Mutational analysis of a minibinder against a Dubosiella CXXX repeat peptide modification system protein

The surface that the binder covers centres on two target helices and the short loop between them, where leucine and alanine side chains form a nonpolar patch bordered by charged and polar groups. The target is the CXXX repeat peptide modification system protein from Dubosiella, possibly a single domain of it, and the binder is a three-helix protein of 76 residues. All structures and binding outcomes here are computer predictions, not measurements.

Target sequence: MNIEYALSDEDLEFIKNVFEKKLALEALIKSEGISANLMKDLISTYSQINAEYTNWWSKKIKELNLENSNYELQVDFENKRIVNI

Starting binder sequence: MTPEQKAVADALAGLALAFLKLDDNEHAAYLVRRLQRFNRLIAEVGSPDKPKYDPEEAERIVREGQRVIAKKEALQ

A model of the two together, with the target as the first chain:
């Protein structure tokens, strides 16, 4: 089954912002030369961002009635919708 | 890595994190790319992947970072 779920501009802006932060924090955590204290702050911040990311997806999966499915979902920014892979 | 190289890497990462907390993702991404070039790690930060629902990936990344923290604290 093809999944195509239109997203509002508010949704798109939110998930873009959170995803950009998620990617940046992942790269920082993987970097060499980071002090233990800074790494703790990076991990804490990443956990917060990932909770927002996961909450957003959980909400969308409920709206799509897909709690019991195993579809792989992604955001298509060009077409402004959630689609299955 | 020399103490000077660690100081540069830590400063770049600290500035990148500060920009993320200020909601300035563009400056943060720029500084991440500068740190990656400095580390000699060629990470493709160019075309971003589409956001995907993968709840287990974040747990793996956090666990790896926690391992790094424990290793560094053991070396002090």
């Amino acid at each position: 089954m093809n999944i195509e779920y239109a997203l509002s501009d508010e949704d798109l802006e939110f998930i873009k912002n959170v995803f950009e932060k998620k990617l940046a924090l992942e790269a920082l955590i993987k970097s060499e030369g980071i002090s233990a204290n800074l790494m703790k702050d990076l991990i804490s911040t990443y956990s917060q961002i990932n909770a927002e990311y996961t909450n957003w997806w959980s909400k969308k999966i409920k709206e799509l009635n897909l709690e019991n499915s195993n579809y792989e979902l992604q955001v298509d920014f060009e077409n402004k919708r959630i689609v299955n892979i | 890595m020399t103490p000077e190289q660690k100081a540069v890497a830590d400063a770049l990462a600290g500035l990148a994190l500060a920009f993320l907390k200020l909601d300035d993702n563009e400056h943060a991404a720029y500084l991440v790319r500068r740190l990656q070039r400095f580390n000699r790690l060629i990470a493709e930060v160019g075309s971003p992947d589409k956001p995907k629902y993968d709840p287990e990936e974040a747990e793996r990344i956090v666990r790896e970072g926690q391992r790094v923290i424990a290793k560094k604290e053991a070396l002090q």

In the starting model, the binder's first two helices lie across the patch and the target loop from Ser31 to Ser35. Its third helix and the preceding loop reach other target residues, including Tyr46 and Tyr53. Every mutation is in the binder, and each mutant is built on and compared with the running best, initially the starting design.

With N39L, predicted binding suffers. Asn39, in the binder's second helix, rests against target Glu32 and hydrogen bonds to its backbone. The mutant cannot be placed reliably on the target. Leucine is similar in size but has no polar group, so the missing hydrogen bond is a plausible cause.

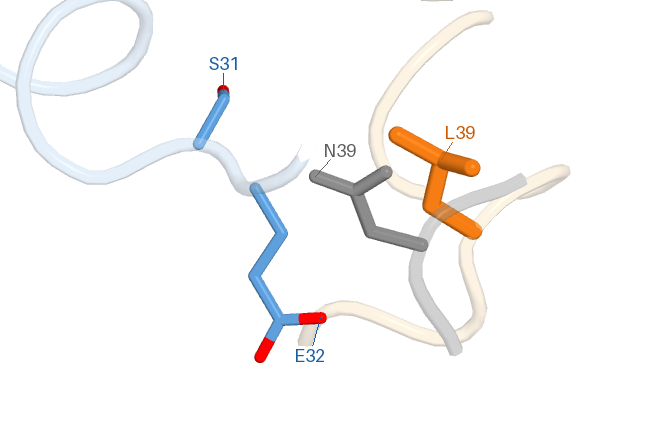
N39L is shown near target Ser31 and Glu32, with the old side chain gray, the new one orange and target residues blue. The close-ups each come from a single predicted structure, whose polar contacts are dashed; the discussion ignores those that don't recur across predictions.

Engineered into the running best, L35A roughly preserves predicted binding. Leu35, also in the second helix, lies against target Ser31, whereas alanine makes no lasting contact. A leucine touching a small polar residue apparently contributes little. With no gain, the mutation is not kept.

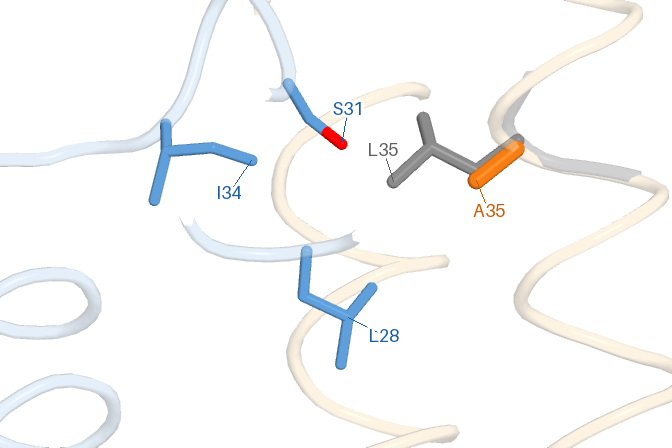
L35A is shown near target Leu28, Ser31 and Ile34.

The A16I+N39L mutant is set against the running best, and its computed binding is far inferior. No reliable complex emerges. Besides giving up the hydrogen bond to target Glu32, it puts a branched side chain where Ala16, in the first helix, meets target Leu28. The decline exceeds that of N39L alone, which suggests crowding at position 16.

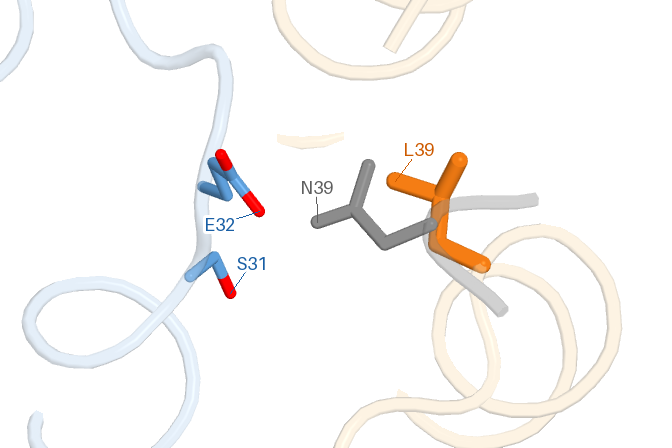
N39L, from A16I+N39L, is shown near target Ser31 and Glu32.

With N39K included, the binder is expected to underperform the running best. Lysine could in principle pair with target Glu32, but the model settles on no dependable arrangement. A positive charge alone does not seem to replace the backbone hydrogen bond and close fit of Asn39.

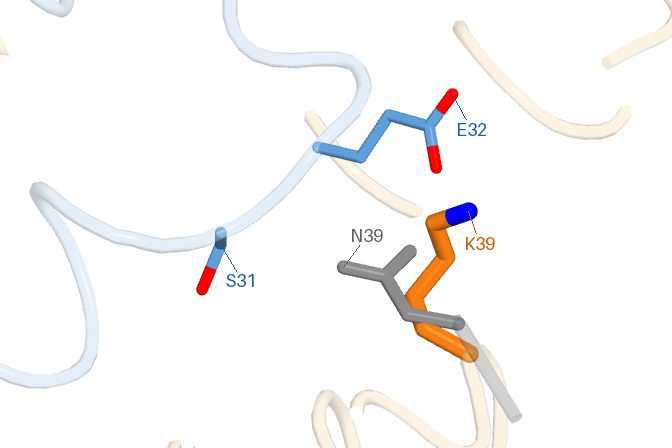
N39K is shown near target Ser31 and Glu32.

For Q36V+N39K, modelled binding suffers. Gln36, in the second helix, only grazes target Ala27, while Asn39 again gives up its hold on target Glu32. The placement is uncertain and the decline resembles that of N39K alone, so valine offers no evident rescue.

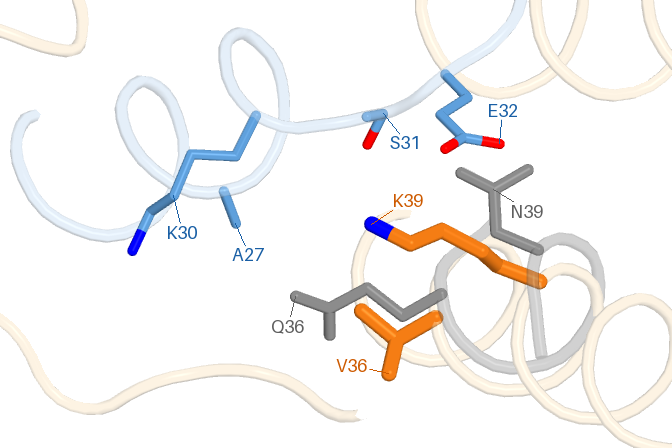
Q36V+N39K is shown near target Ala27, Lys30, Ser31 and Glu32.

Introduced into the running best, A70K tightens predicted binding. Neither alanine nor lysine at this third-helix position touches the target consistently, and binder Ala58 loses its contact with target Asn50. Lysine generally suits an exposed helix surface, but the contacts do not explain the gain. A70K is carried forward.

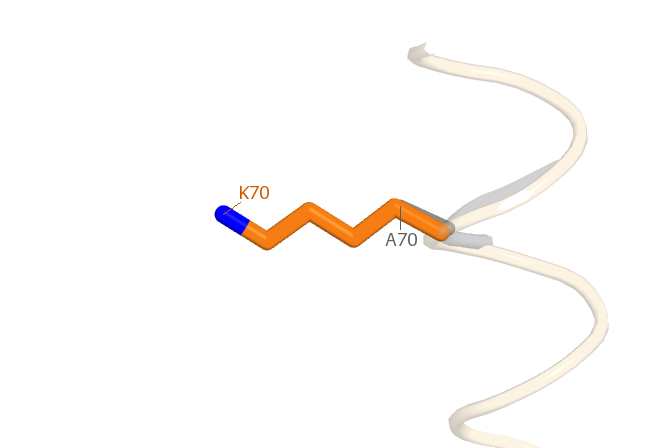
A70K is shown, with no target residue close enough to be drawn.

Set against the new running best, M1L+L17M shows far inferior computed binding. At the binder's N-terminus, Met1 touches target Glu32 and Gly33, and leucine retains only Glu32. In the first helix, Leu17 sits against target Asp41, Leu42 and Thr45, and methionine keeps these neighbours while adding Leu25. Either the reduced cover of the loop or the longer, more flexible side chain at position 17 could be responsible.

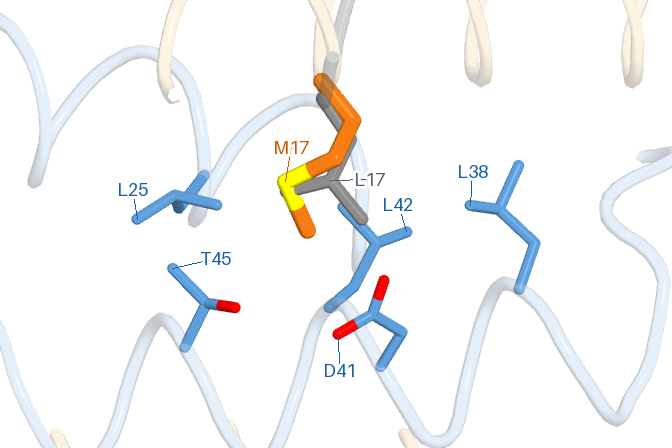
L17M, from M1L+L17M, is shown near target Leu25, Leu38, Asp41, Leu42 and Thr45.

A binder carrying V62I is predicted to underperform the running best. In the current model, Val62 of the third helix has no consistent target contact, and the larger isoleucine reaches target Tyr46. This added nonpolar contact does not account for the decline, and it shows that touching more of the target need not help.

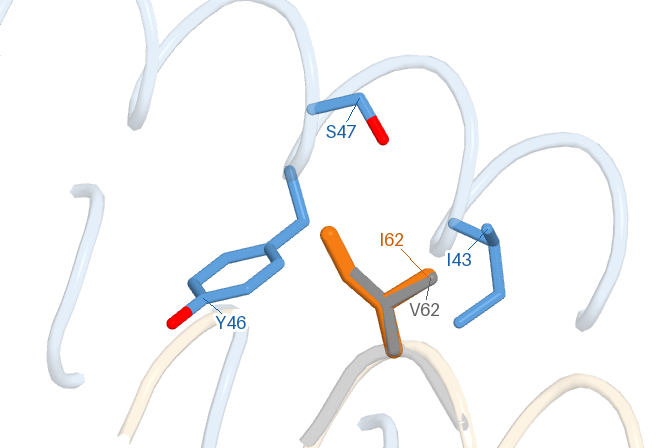
V62I is shown near target Ile43, Tyr46 and Ser47.

In the case of A16R, predicted binding suffers severely. The methyl group of Ala16 fits against target Leu28, and with arginine the binder finds no reliable position. A long, charged side chain probably has neither room nor a polar partner at this leucine.

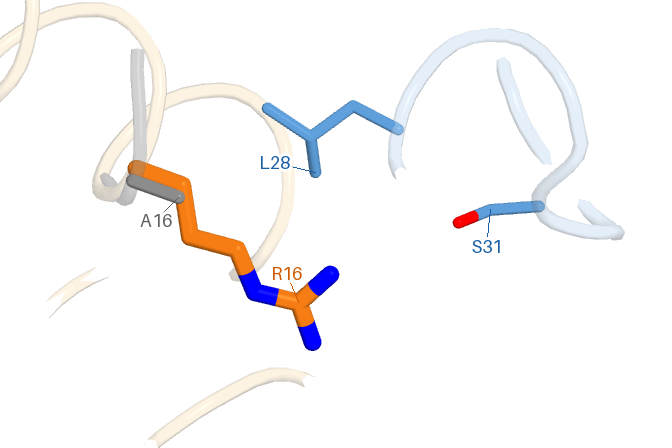
A16R is shown near target Leu28 and Ser31.

Engineered into the running best, A16L greatly loosens modelled binding. Leucine is nonpolar like target Leu28 and favors helices, yet the complex again cannot be modelled with confidence. Together with the isoleucine and arginine mutants, this points to size as the limit at position 16.

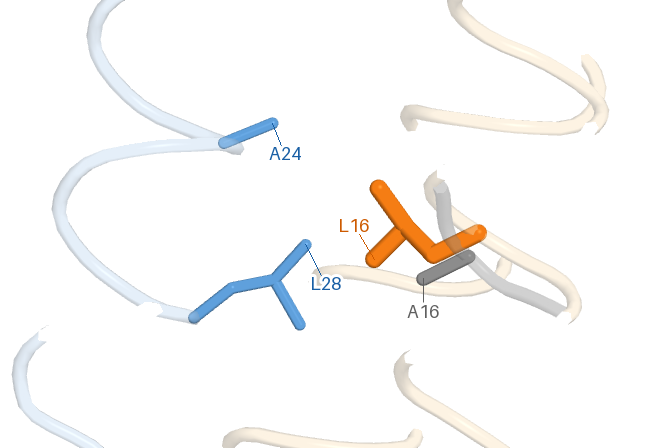
A16L is shown near target Ala24 and Leu28.

When V45I+A58S is compared with the running best, its predicted binding is essentially indistinguishable. Binder positions 45 and 58, in the second and third helices, have no stable target contact before or after mutation. The binder shifts on the target without benefit, and neither mutation is kept.

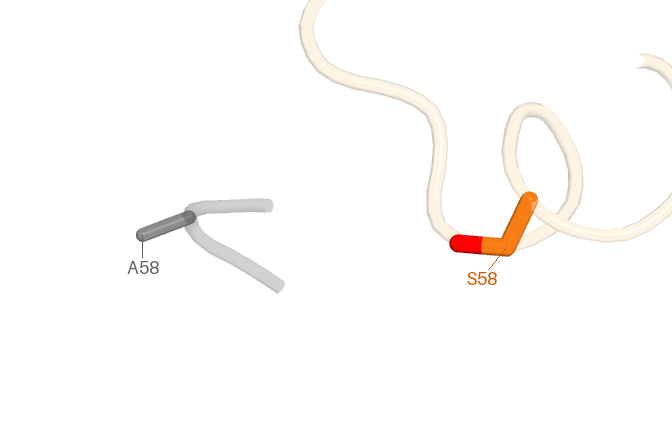
A58S, from V45I+A58S, is shown with the old binder laid onto the new pose and no target residue close enough to be drawn.

With L17P+K50L included, the binder is expected to fall far short of the running best. Leu17 covers target Asp41, Leu42 and Thr45, while the binder's loop residue Lys50 now has no persistent contact. The mutant yields no trustworthy complex. Proline lacks the backbone NH that a helix needs, making it the likelier cause, although the mutations are not tested separately.

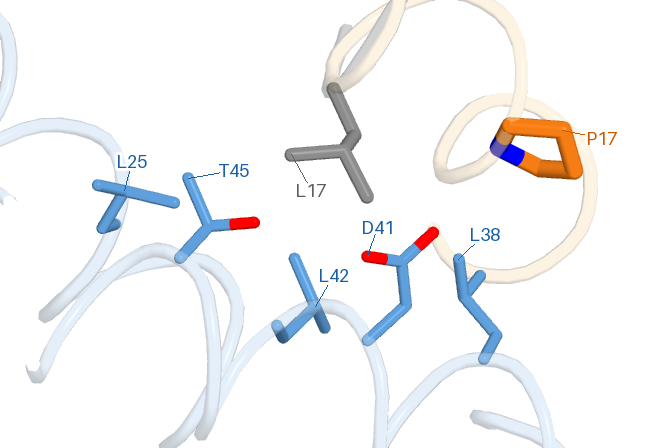
L17P, from L17P+K50L laid onto the earlier design's pose, is shown near target Leu25, Leu38, Asp41, Leu42 and Thr45.

With K52F, predicted binding improves greatly. Position 52 lies in the loop before the binder's third helix, and neither the lysine of the running best nor the new phenylalanine contacts the target steadily. The binder does change its placement. The aromatic ring may act indirectly by altering how the loop folds, but no direct contact explains the result. K52F joins A70K in the running best.

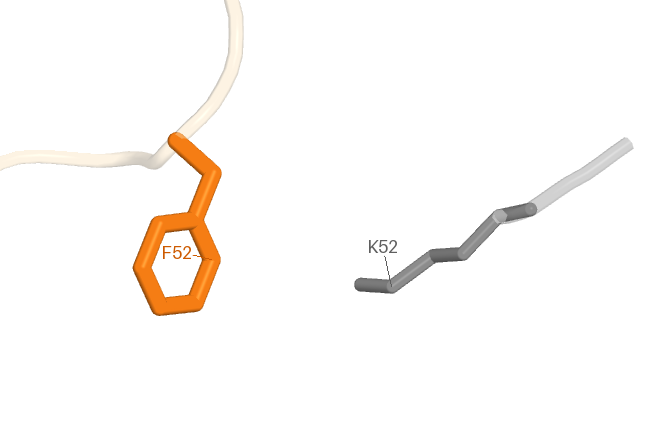
K52F is shown with the old binder laid onto the new pose and no target residue close enough to be drawn.

Built into this running best, L20Y sharply loosens computed binding. Leu20, in the first helix, nestles against target Ala24, Leu25 and Lys21, whose side chain is largely nonpolar along its length. The tyrosine mutant has no dependable placement. Its rigid ring and hydroxyl probably fit poorly in a space that leucine already fills.

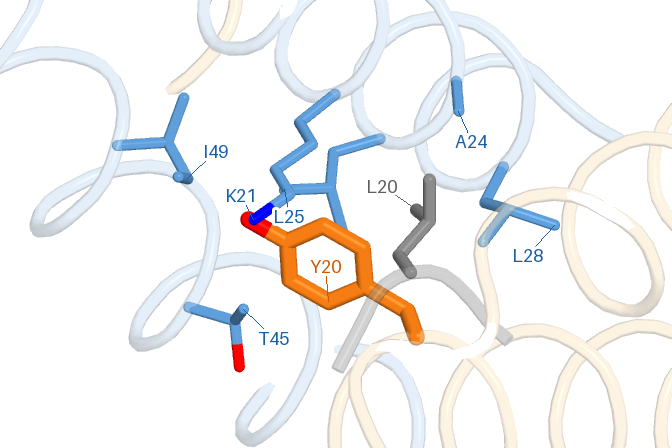
L20Y is shown near target Lys21, Ala24, Leu25, Leu28, Thr45 and Ile49.

The L17K mutant is set against the running best, and its predicted binding is far inferior. Lysine keeps the contacts of Leu17 with target Asp41 and Leu42 but loses Thr45. It forms a salt bridge to Asp41, while the binder's own Lys21 loses its bridge to that residue. The mutant thus appears merely to trade salt bridges, at the cost of poorer packing and a charge beside target Leu42.

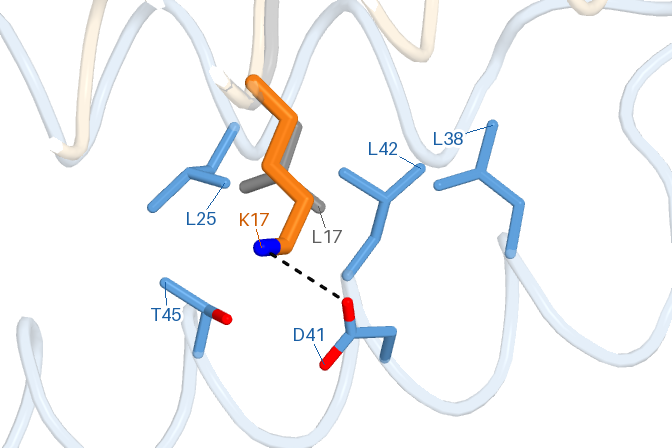
L17K is shown near target Leu25, Leu38, Asp41, Leu42 and Thr45.

With A16R added to the K52F background, the binder is expected to underperform the running best by a wide margin. Ala16 still meets target Leu28, and arginine again leaves the placement unresolved. The apparent size limit persists despite the shift that accompanied K52F.

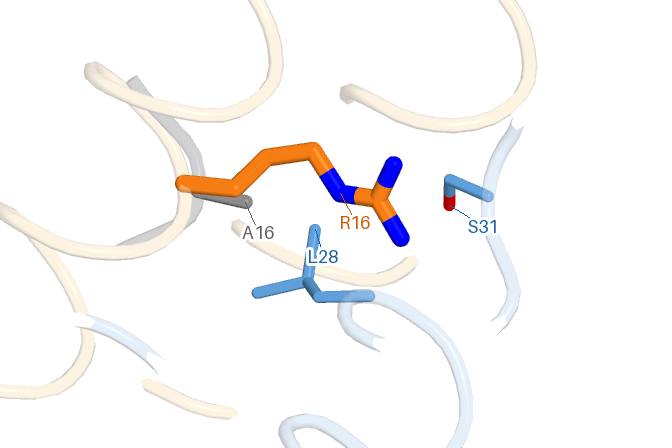
A16R, in the K52F background, is shown near target Leu28 and Ser31.

For D10E+K50S, modelled binding improves. Asp10, in the first helix, hydrogen bonds to the backbone and side chain of target Ser35. Glutamate, longer by one methylene, retains these bonds and also lies against Ser35 and Leu38. Position 50 stays clear of the target as either lysine or serine. The extra reach is a plausible explanation, but neither mutation is tested alone, and both are carried forward.

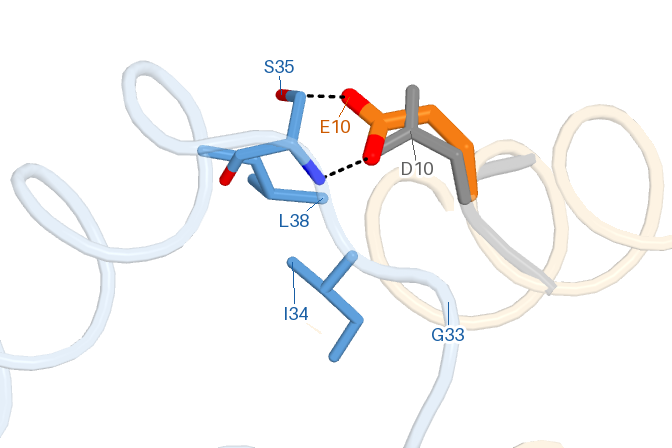
D10E, from D10E+K50S, is shown near target Gly33, Ile34, Ser35 and Leu38.

Engineered into the running best, N39R roughly preserves predicted binding. Unlike the earlier leucine and lysine mutants, made in a different background, it visibly retains the packing and backbone hydrogen bond of Asn39 with target Glu32, and it adds a salt bridge there. However, binder Met1 loses target Glu32 and Gly33, and binder Ala9 loses Gly33. Gains and losses may cancel, and Asn39 stays.

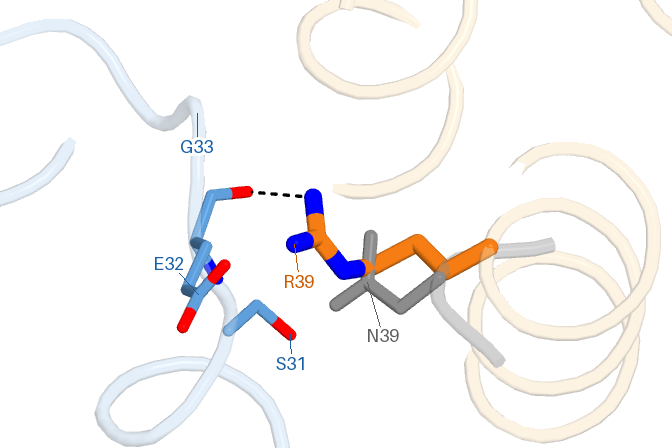
N39R is shown near target Ser31, Glu32 and Gly33.

Set against the running best, E10V+D23K shows inferior computed binding. Valine touches target Ile34 and Ser35 but lacks the hydrogen bonds of Glu10 to Ser35 and its contact with Leu38. In the loop after the binder's first helix, Asp23 forms a salt bridge with target Lys21, which the like-charged Lys23 only brushes. Binder Met1 also loses target Glu32. Both mutations remove polar interactions, so either may contribute, and neither is kept.

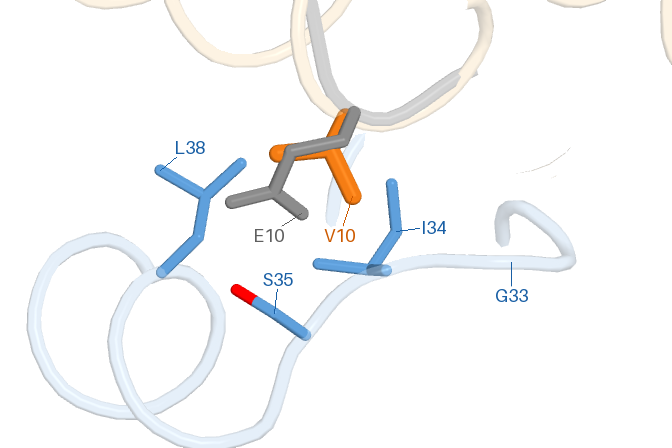
E10V, from E10V+D23K, is shown near target Gly33, Ile34, Ser35 and Leu38.

The best design overall is D10E+K50S+K52F+A70K, with a confidently modelled interface and far better predicted binding than the starting design. Of its mutated residues, only Glu10 contacts the target steadily.

Final binder sequence: MTPEQKAVAEALAGLALAFLKLDDNEHAAYLVRRLQRFNRLIAEVGSPDSPFYDPEEAERIVREGQRVIKKKEALQ

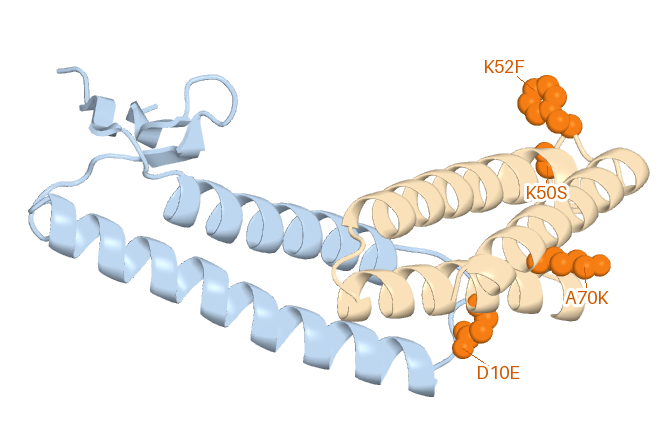
The final complex is shown with the target pale blue, the binder pale orange and the side chains that differ from the start as orange spheres.

The predictions favor a closely fitted nonpolar centre, supplied mainly by the binder's first helix. This means a small alanine at position 16 against target Leu28, leucine at 17 against target Leu42 and Thr45, and leucine at 20 against target Ala24 and Leu25. Binder Ala13 and Val32, neither varied here, extend this surface over target Ile34 and Leu28, respectively.

Around that centre, the predictions favor matched polar groups: glutamate at binder position 10 for target Ser35, and asparagine or arginine at 39 for the backbone of target Glu32. The best model also pairs binder Lys21 with target Asp41, binder Asp23 with target Lys21, and binder Asn25 with target Asn17 and Glu20. Away from the interface, Phe52 and Lys70 are favored for reasons the contacts leave open, while position 35 tolerates alanine. The predictions argue against bulk at 16, tyrosine at 20, lysine and probably proline at 17, isoleucine at 62, and side chains that give up the hydrogen bonds to the target's loop.